# Substitutions in a minibinder against a DUF4258 protein

The surface that the binder covers on the DUF4258 domain-containing protein of Mobiluncus mulieris runs from a helix near the N-terminus across neighbouring strands and loops. The helix presents aliphatic side chains and an aspartate, while the strands contribute aromatic rings. The binder, a helical protein of 93 residues, meets this surface mainly through its third and fourth helices.

Target sequence: MPKATLSDILDKMDAGEFEIRDSAYKHGINESDIRHALRNPLAARWGNHDMYLLIGAASDGSVLEIGFGTTGAIVHAMKARAKYWP

Starting binder sequence: MSELEKISKFFIEETKKKELLSFEEMEDIVRRTIEKLSSILSKEELEELYRFLLRIMRNGERAIKANGGSPESTSAGAHMAIPYFKAILKALQ

All structures and binding effects here are computed rather than measured, and may be mistaken. Each round compares a variant with the working design, the best one up to that point.

## Round 1: Glu45 to Tyr

With Glu45 changed to Tyr, the binder is predicted to bind about as strongly as before. Either side chain rests against target Leu6 from the third helix, and the ring finds no further partner. Glu45 stays.

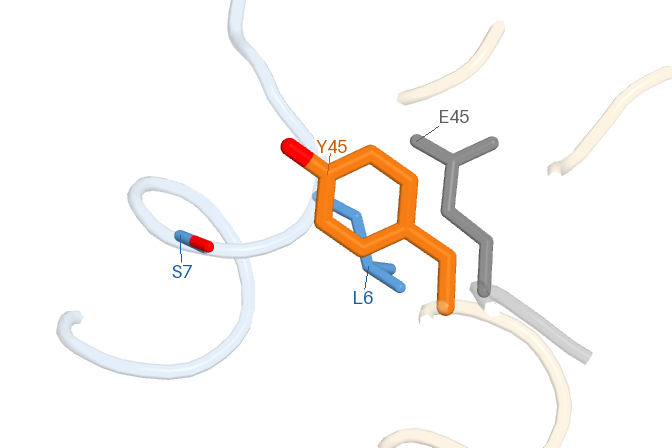
Glu45 to Tyr beside target Leu6 and Ser7, with the old side chain gray, the new one orange and target residues blue. Only one of the repeated predictions is pictured each time, with dashes for its possible hydrogen bonds; only those that persist from model to model count as bonds in the text.

## Round 2: Asn59 to Arg

Judged against the working design, the Asn59 to Arg variant has a firmer predicted hold. Asparagine, in the third helix, makes no lasting contact with the target, whereas arginine forms a salt bridge with target Asp14, already a partner of binder Arg55. The added reach and positive charge probably explain the gain, and Arg59 is carried forward.

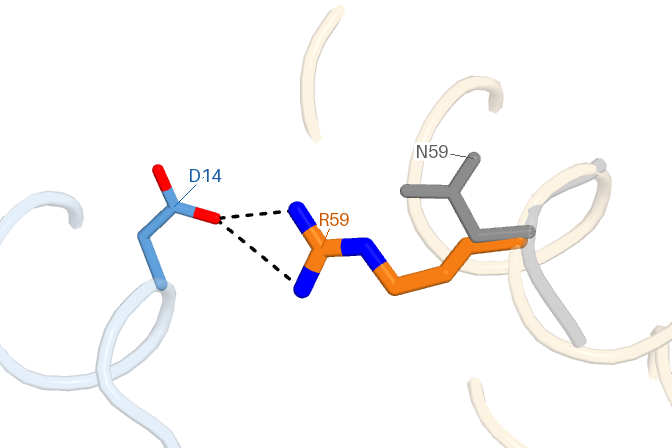
Asn59 to Arg, shown with target Asp14.

## Round 3: Ile88 to Tyr

The computed outcome for Ile88 to Tyr is a large loss. Isoleucine, in the fourth helix, nestles against target Ile9 and Leu10. Tyrosine instead meets Leu6, Ile9 and Met13, while binder Ala87 loses target Met13 and binder Leu92 loses target Ile9. The bulky ring appears to disrupt a close fit between helices, so Ile88 stays.

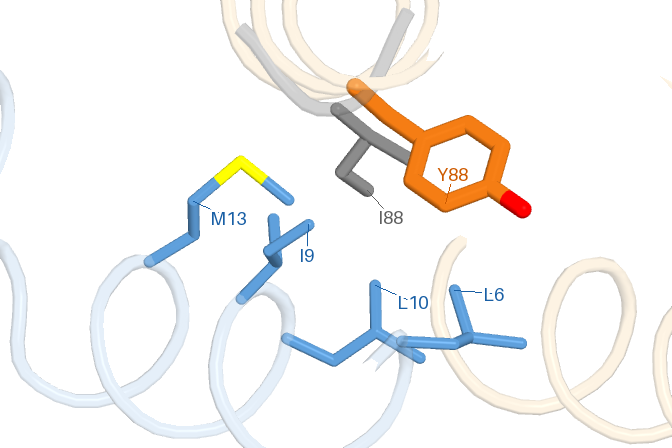
Ile88 to Tyr among target Leu6, Ile9, Leu10 and Met13.

## Round 4: Glu45 to Arg and His79 to Ser

If the binder takes both Glu45 to Arg and His79 to Ser, it is expected to bind more strongly. Position 45 still touches target Leu6. In the fourth helix, serine preserves histidine's hydrogen bond to target Tyr52 and adds one from its backbone, perhaps because a smaller side chain permits a closer approach.

Elsewhere, binder Lys16 settles against target Asp50, and binder Glu19 gains a salt bridge to target Arg45 and a hydrogen bond between its backbone and that of target Trp46. Both substitutions are kept, although this round cannot apportion the credit.

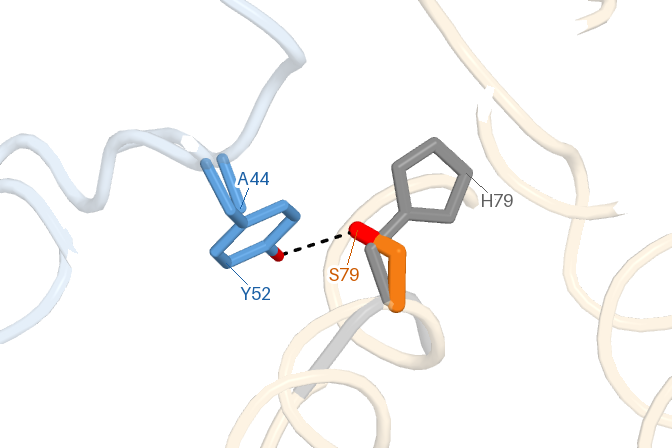
His79 to Ser beside target Ala44 and Tyr52.

## Round 5: Glu19 to Asp

The modelled hold of the Glu19 to Asp variant is neither firmer nor looser. This loop residue keeps its salt bridge to target Arg45 and its backbone hydrogen bond with target Trp46, so the shorter acid seems to reach well enough. Glu19 remains.

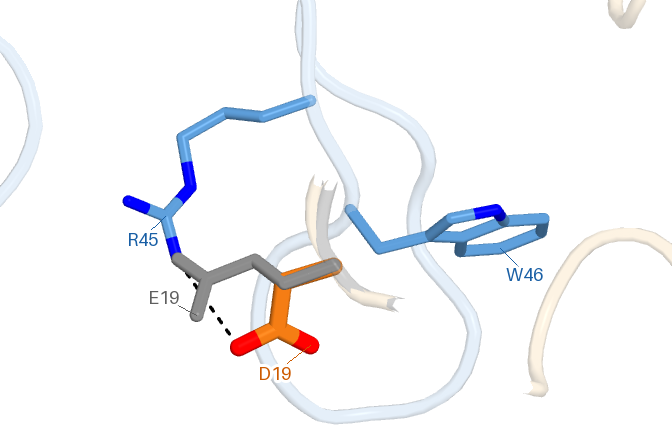
Glu19 to Asp with target Arg45 and Trp46.

## Round 6: Lys86 to Leu

For Lys86 to Leu, the predicted result is a gain. Leucine, in the fourth helix, gives up lysine's hydrogen bond to the backbone of target Gly69 but still lies against Thr70. A nonpolar side chain may avoid the cost of partly burying a charge here.

Around target Trp46, binder Ile12 comes into contact, Thr15 trades a backbone hydrogen bond for a side-chain one, and Glu19 loses its backbone bond. Binder Arg59 adds a hydrogen bond to the backbone of target Asp14, and binder Lys16 loses its packing against target Asp50. Leu86 joins the working design.

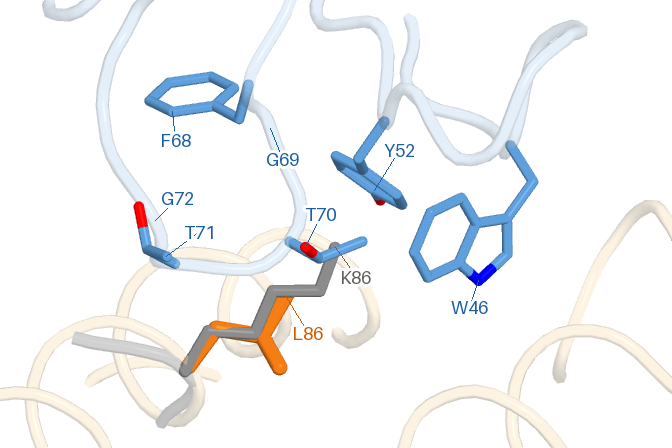
Lys86 to Leu near target Trp46, Tyr52 and Phe68 through Gly72.

## Round 7: Ile82 to Arg and Pro83 to Ala

With Ile82 to Arg and Pro83 to Ala together, the binder is predicted to bind far less strongly. In the fourth helix, position 82 still meets target Trp46 and Tyr52, while position 83 keeps target Phe18 and Phe68 but loses Tyr52. The contacts that binder Ile12, Thr15 and Arg59 gained in round 6 also vanish. A charge among the rings, the loss of proline's shape, or both could be responsible. Neither substitution is kept.

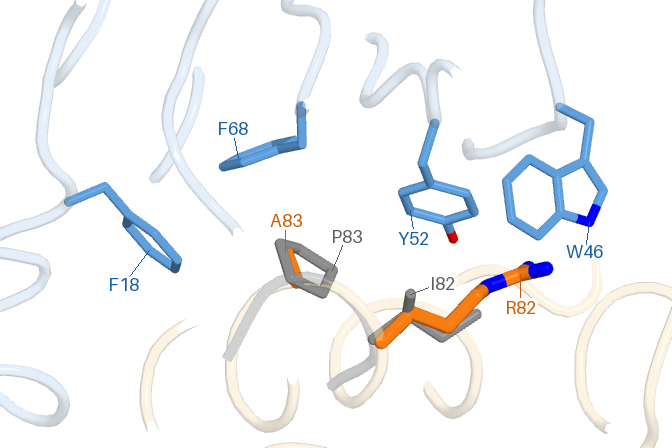
Ile82 to Arg and Pro83 to Ala among target Phe18, Trp46, Tyr52 and Phe68.

## Round 8: Arg45 to Val and Leu86 to Ala

Against the working design, a binder carrying Arg45 to Val and Leu86 to Ala has much the same computed hold. Valine maintains contact with target Leu6, and alanine touches target Thr71 in place of Thr70. Binder Thr15 and Glu19 regain backbone hydrogen bonds to target Trp46, and binder Leu41 reaches target Met1. Leucine's bulk may be dispensable, though compensation is possible. The pair is set aside.

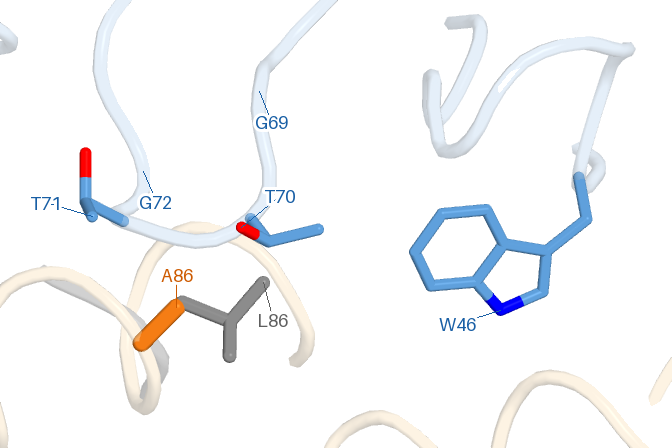
Leu86 to Ala near target Trp46 and Gly69 through Gly72.

## Round 9: Glu48 to Leu

The predicted outcome for Glu48 to Leu is a wash. Both residues lean on target Leu10 from the third helix, suggesting that glutamate's methylene groups already supply enough nonpolar surface. Glu48 stays.

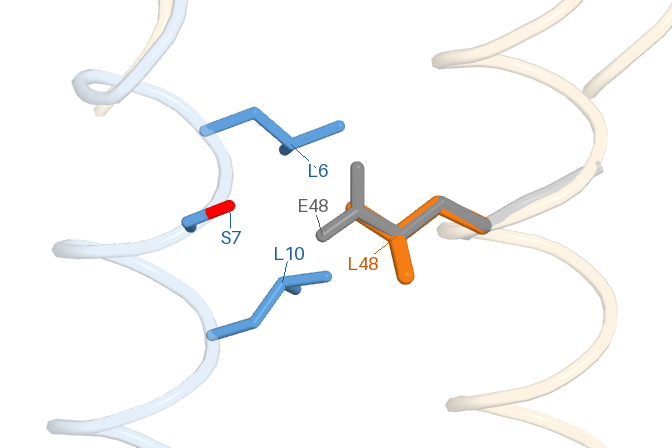
Glu48 to Leu beside target Leu6, Ser7 and Leu10.

## Round 10: Arg45 to Glu and Arg51 to Asn

Given Arg45 to Glu and Arg51 to Asn, the binder is expected to bind about as strongly. Position 45 touches target Leu6 with either charge, and position 51, also in the third helix, has no stable target partner in either form. This indifference hints that Ser79 supplies the gain in round 4. Neither substitution is adopted.

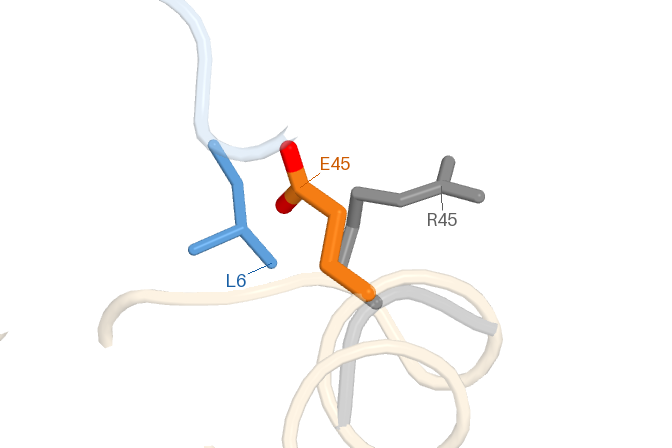
Binder Arg45 to Glu beside target Leu6.

## Round 11: Leu92 to Val

The Leu92 to Val variant matches the working design in predicted hold. Leucine, at the end of the fourth helix, sits against target Ile9, whereas valine only grazes Lys3, Leu6 and Ile9. Close packing seems to matter little this near the terminus. Leu92 remains.

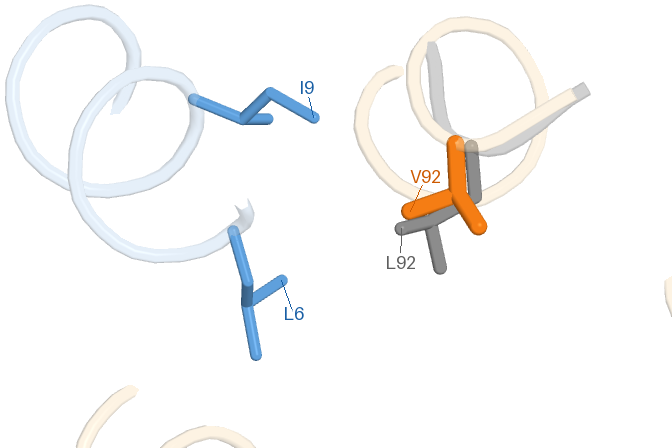
Leu92 to Val with target Leu6 and Ile9.

## Round 12: Gln93 to Lys

For Gln93 to Lys, the computed result is neither gain nor loss. The binder's last residue merely brushes target Lys3 in both forms, probably too loosely for its charge to matter. Gln93 stays.

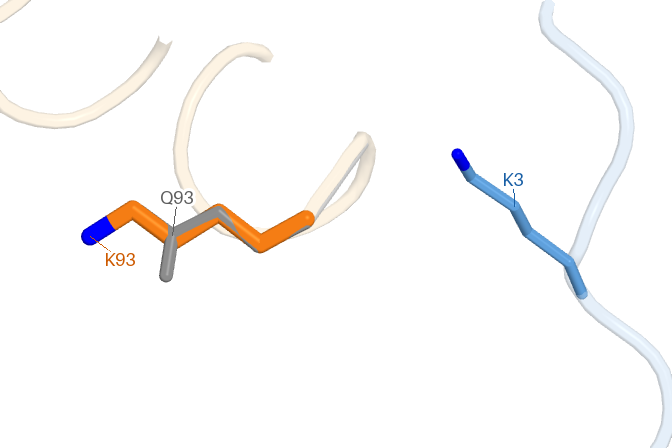
Gln93 to Lys near target Lys3.

## Round 13: Leu49 to Val

Changing Leu49 to Val leaves predicted binding about as strong. Leucine, in the third helix, skims target Leu6 and Leu10. Valine sits more fully against Leu6, but binder Ile88 loses contact with target Met13, and these shifts may cancel. Leu49 is retained.

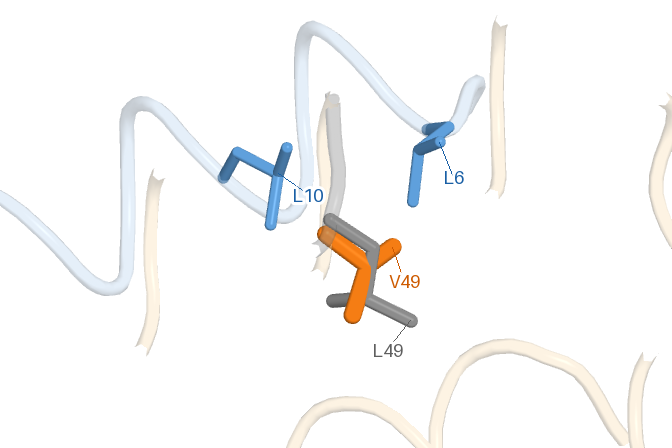
Leu49 to Val beside target Leu6 and Leu10.

## Round 14: Ala91 to Leu

The modelled hold of the Ala91 to Leu variant is essentially unchanged. From the fourth helix, leucine keeps alanine's contact with target Ile9 and extends to Lys12. There appears to be room for a larger side chain but little reward, and Ala91 stays.

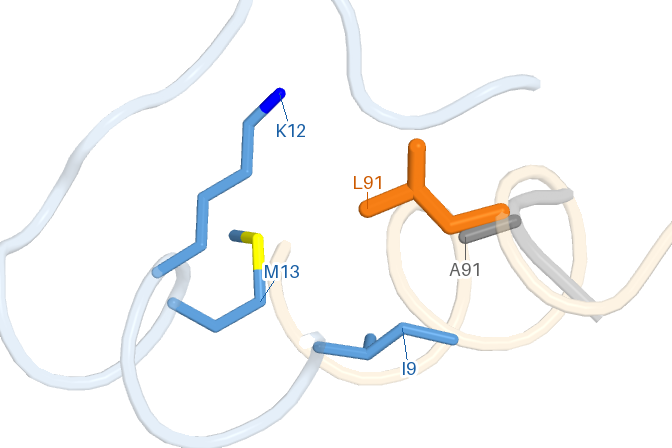
Ala91 to Leu with target Ile9, Lys12 and Met13.

## Round 15: Met80 to Leu

The predicted outcome for Met80 to Leu is neutral. Both fourth-helix residues lie against target Pro41 and Leu54. Leucine adds target Ala44 but loses a backbone hydrogen bond to Tyr52. Either hydrophobic side chain seems adequate, and Met80 remains.

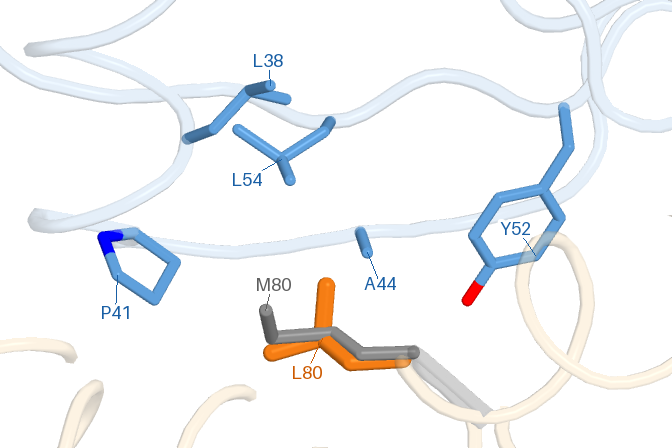
Met80 to Leu among target Leu38, Pro41, Ala44, Tyr52 and Leu54.

## Round 16: Leu86 to His

With Leu86 changed to His, the binder is predicted to bind less strongly. Histidine touches target Thr71 as well as Thr70, binder Glu19 regains its backbone bond with target Trp46, and binder Leu20 meets target Arg45. However, binder Ile12 and Thr15 lose their packing and hydrogen bond, respectively, with target Trp46, and binder Arg59 loses its bond to the backbone of target Asp14. Like lysine, histidine may be too polar for a site that accepts leucine and alanine. Leu86 stays.

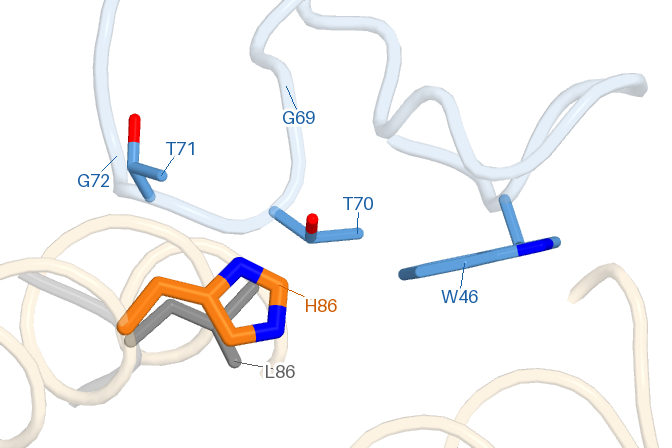
Leu86 to His near target Trp46 and Gly69 through Gly72.

## Round 17: Lys90 to Arg

Compared with the working design, the Lys90 to Arg variant has a similar computed hold. Both long, positive side chains reach from the fourth helix to rest on target Thr71, and arginine finds no new partner. Lys90 remains.

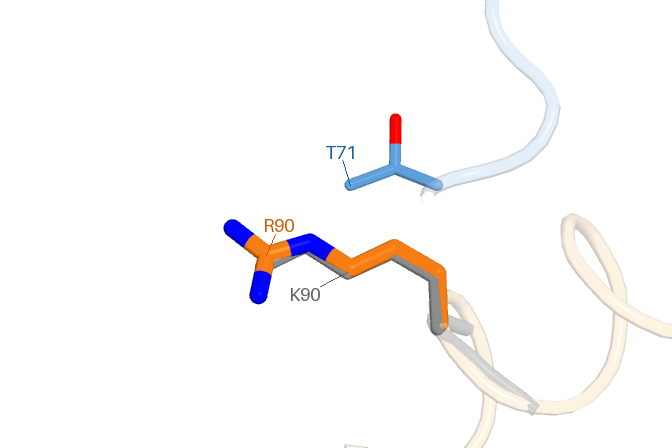
Lys90 to Arg beside target Thr71.

## Round 18: Tyr84 to Phe and Ala91 to Leu

Together, Tyr84 to Phe and Ala91 to Leu are a predicted wash. In the fourth helix, phenylalanine preserves the ring's contacts with target Met13 and Phe18, while leucine again adds target Lys12 to Ile9. Since Ala91 to Leu is neutral alone, the tyrosine hydroxyl seems unnecessary. Neither is carried forward.

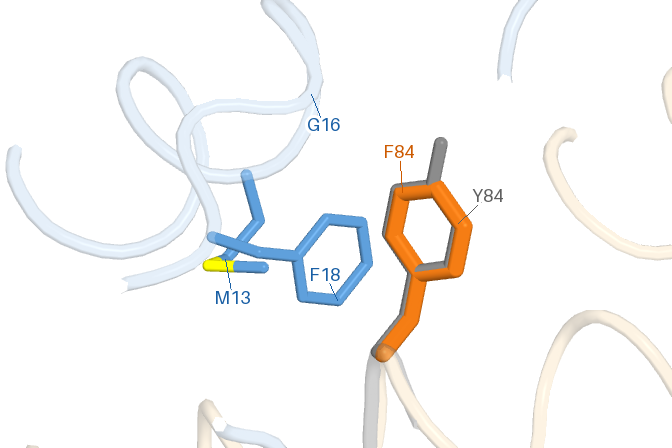
Tyr84 to Phe with target Met13, Gly16 and Phe18.

## Round 19: Leu20 to Asn

If Leu20 is changed to Asn, the binder is expected to bind about as strongly. This loop leucine makes only glancing contact with target Ala44, so little appears to be lost when asparagine makes no steady contact. Leu20 stays.

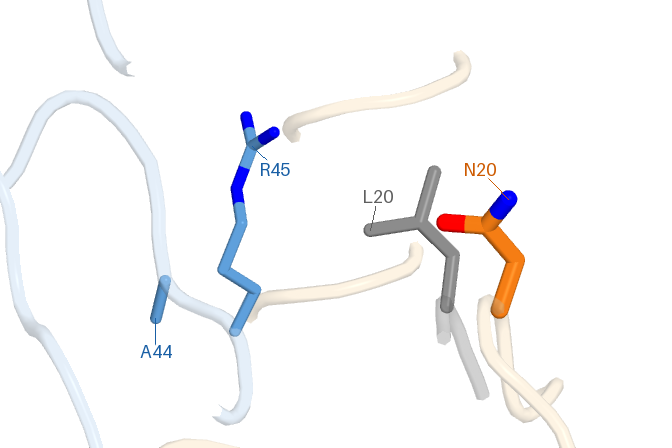
Leu20 to Asn near target Ala44 and Arg45.

## The design with Arg45, Arg59, Ser79 and Leu86

The best design is the one from round 6, which combines Glu45 to Arg, Asn59 to Arg, His79 to Ser and Lys86 to Leu. It is predicted to bind far better than the start, and its interface is modelled with confidence.

Final binder sequence: MSELEKISKFFIEETKKKELLSFEEMEDIVRRTIEKLSSILSKERLEELYRFLLRIMRRGERAIKANGGSPESTSAGASMAIPYFLAILKALQ

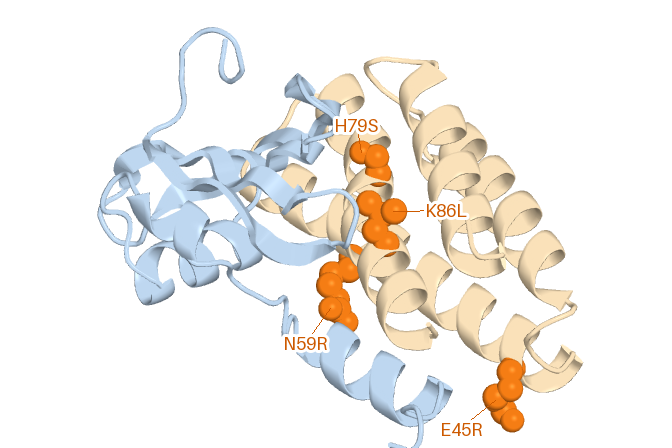
The final complex, with the target pale blue, the binder pale orange and side chains that differ from the start as orange spheres.

## What the target wants from a binder

Along the target's helix, the predictions favor close nonpolar packing from binder Phe52, Ala87 and Ile88, with an aromatic ring at position 84 against target Met13 and Phe18. They also favor a long, positive side chain at 59, joining binder Arg55 at target Asp14. Over the strands and loops, they favor Ile82 and Pro83 against the aromatic rings, a nonpolar residue at 86 and, less certainly, a small hydrogen-bonding residue at 79 facing target Tyr52. Methionine and leucine both serve at 80.

Binder positions 19, 20, 45, 48, 49, 51 and 90 to 93 tolerate the substitutions tried. The predicted liabilities lie in the middle of the fourth helix: a bulky ring at 88, lysine or histidine at 86, and arginine at 82 combined with alanine at 83.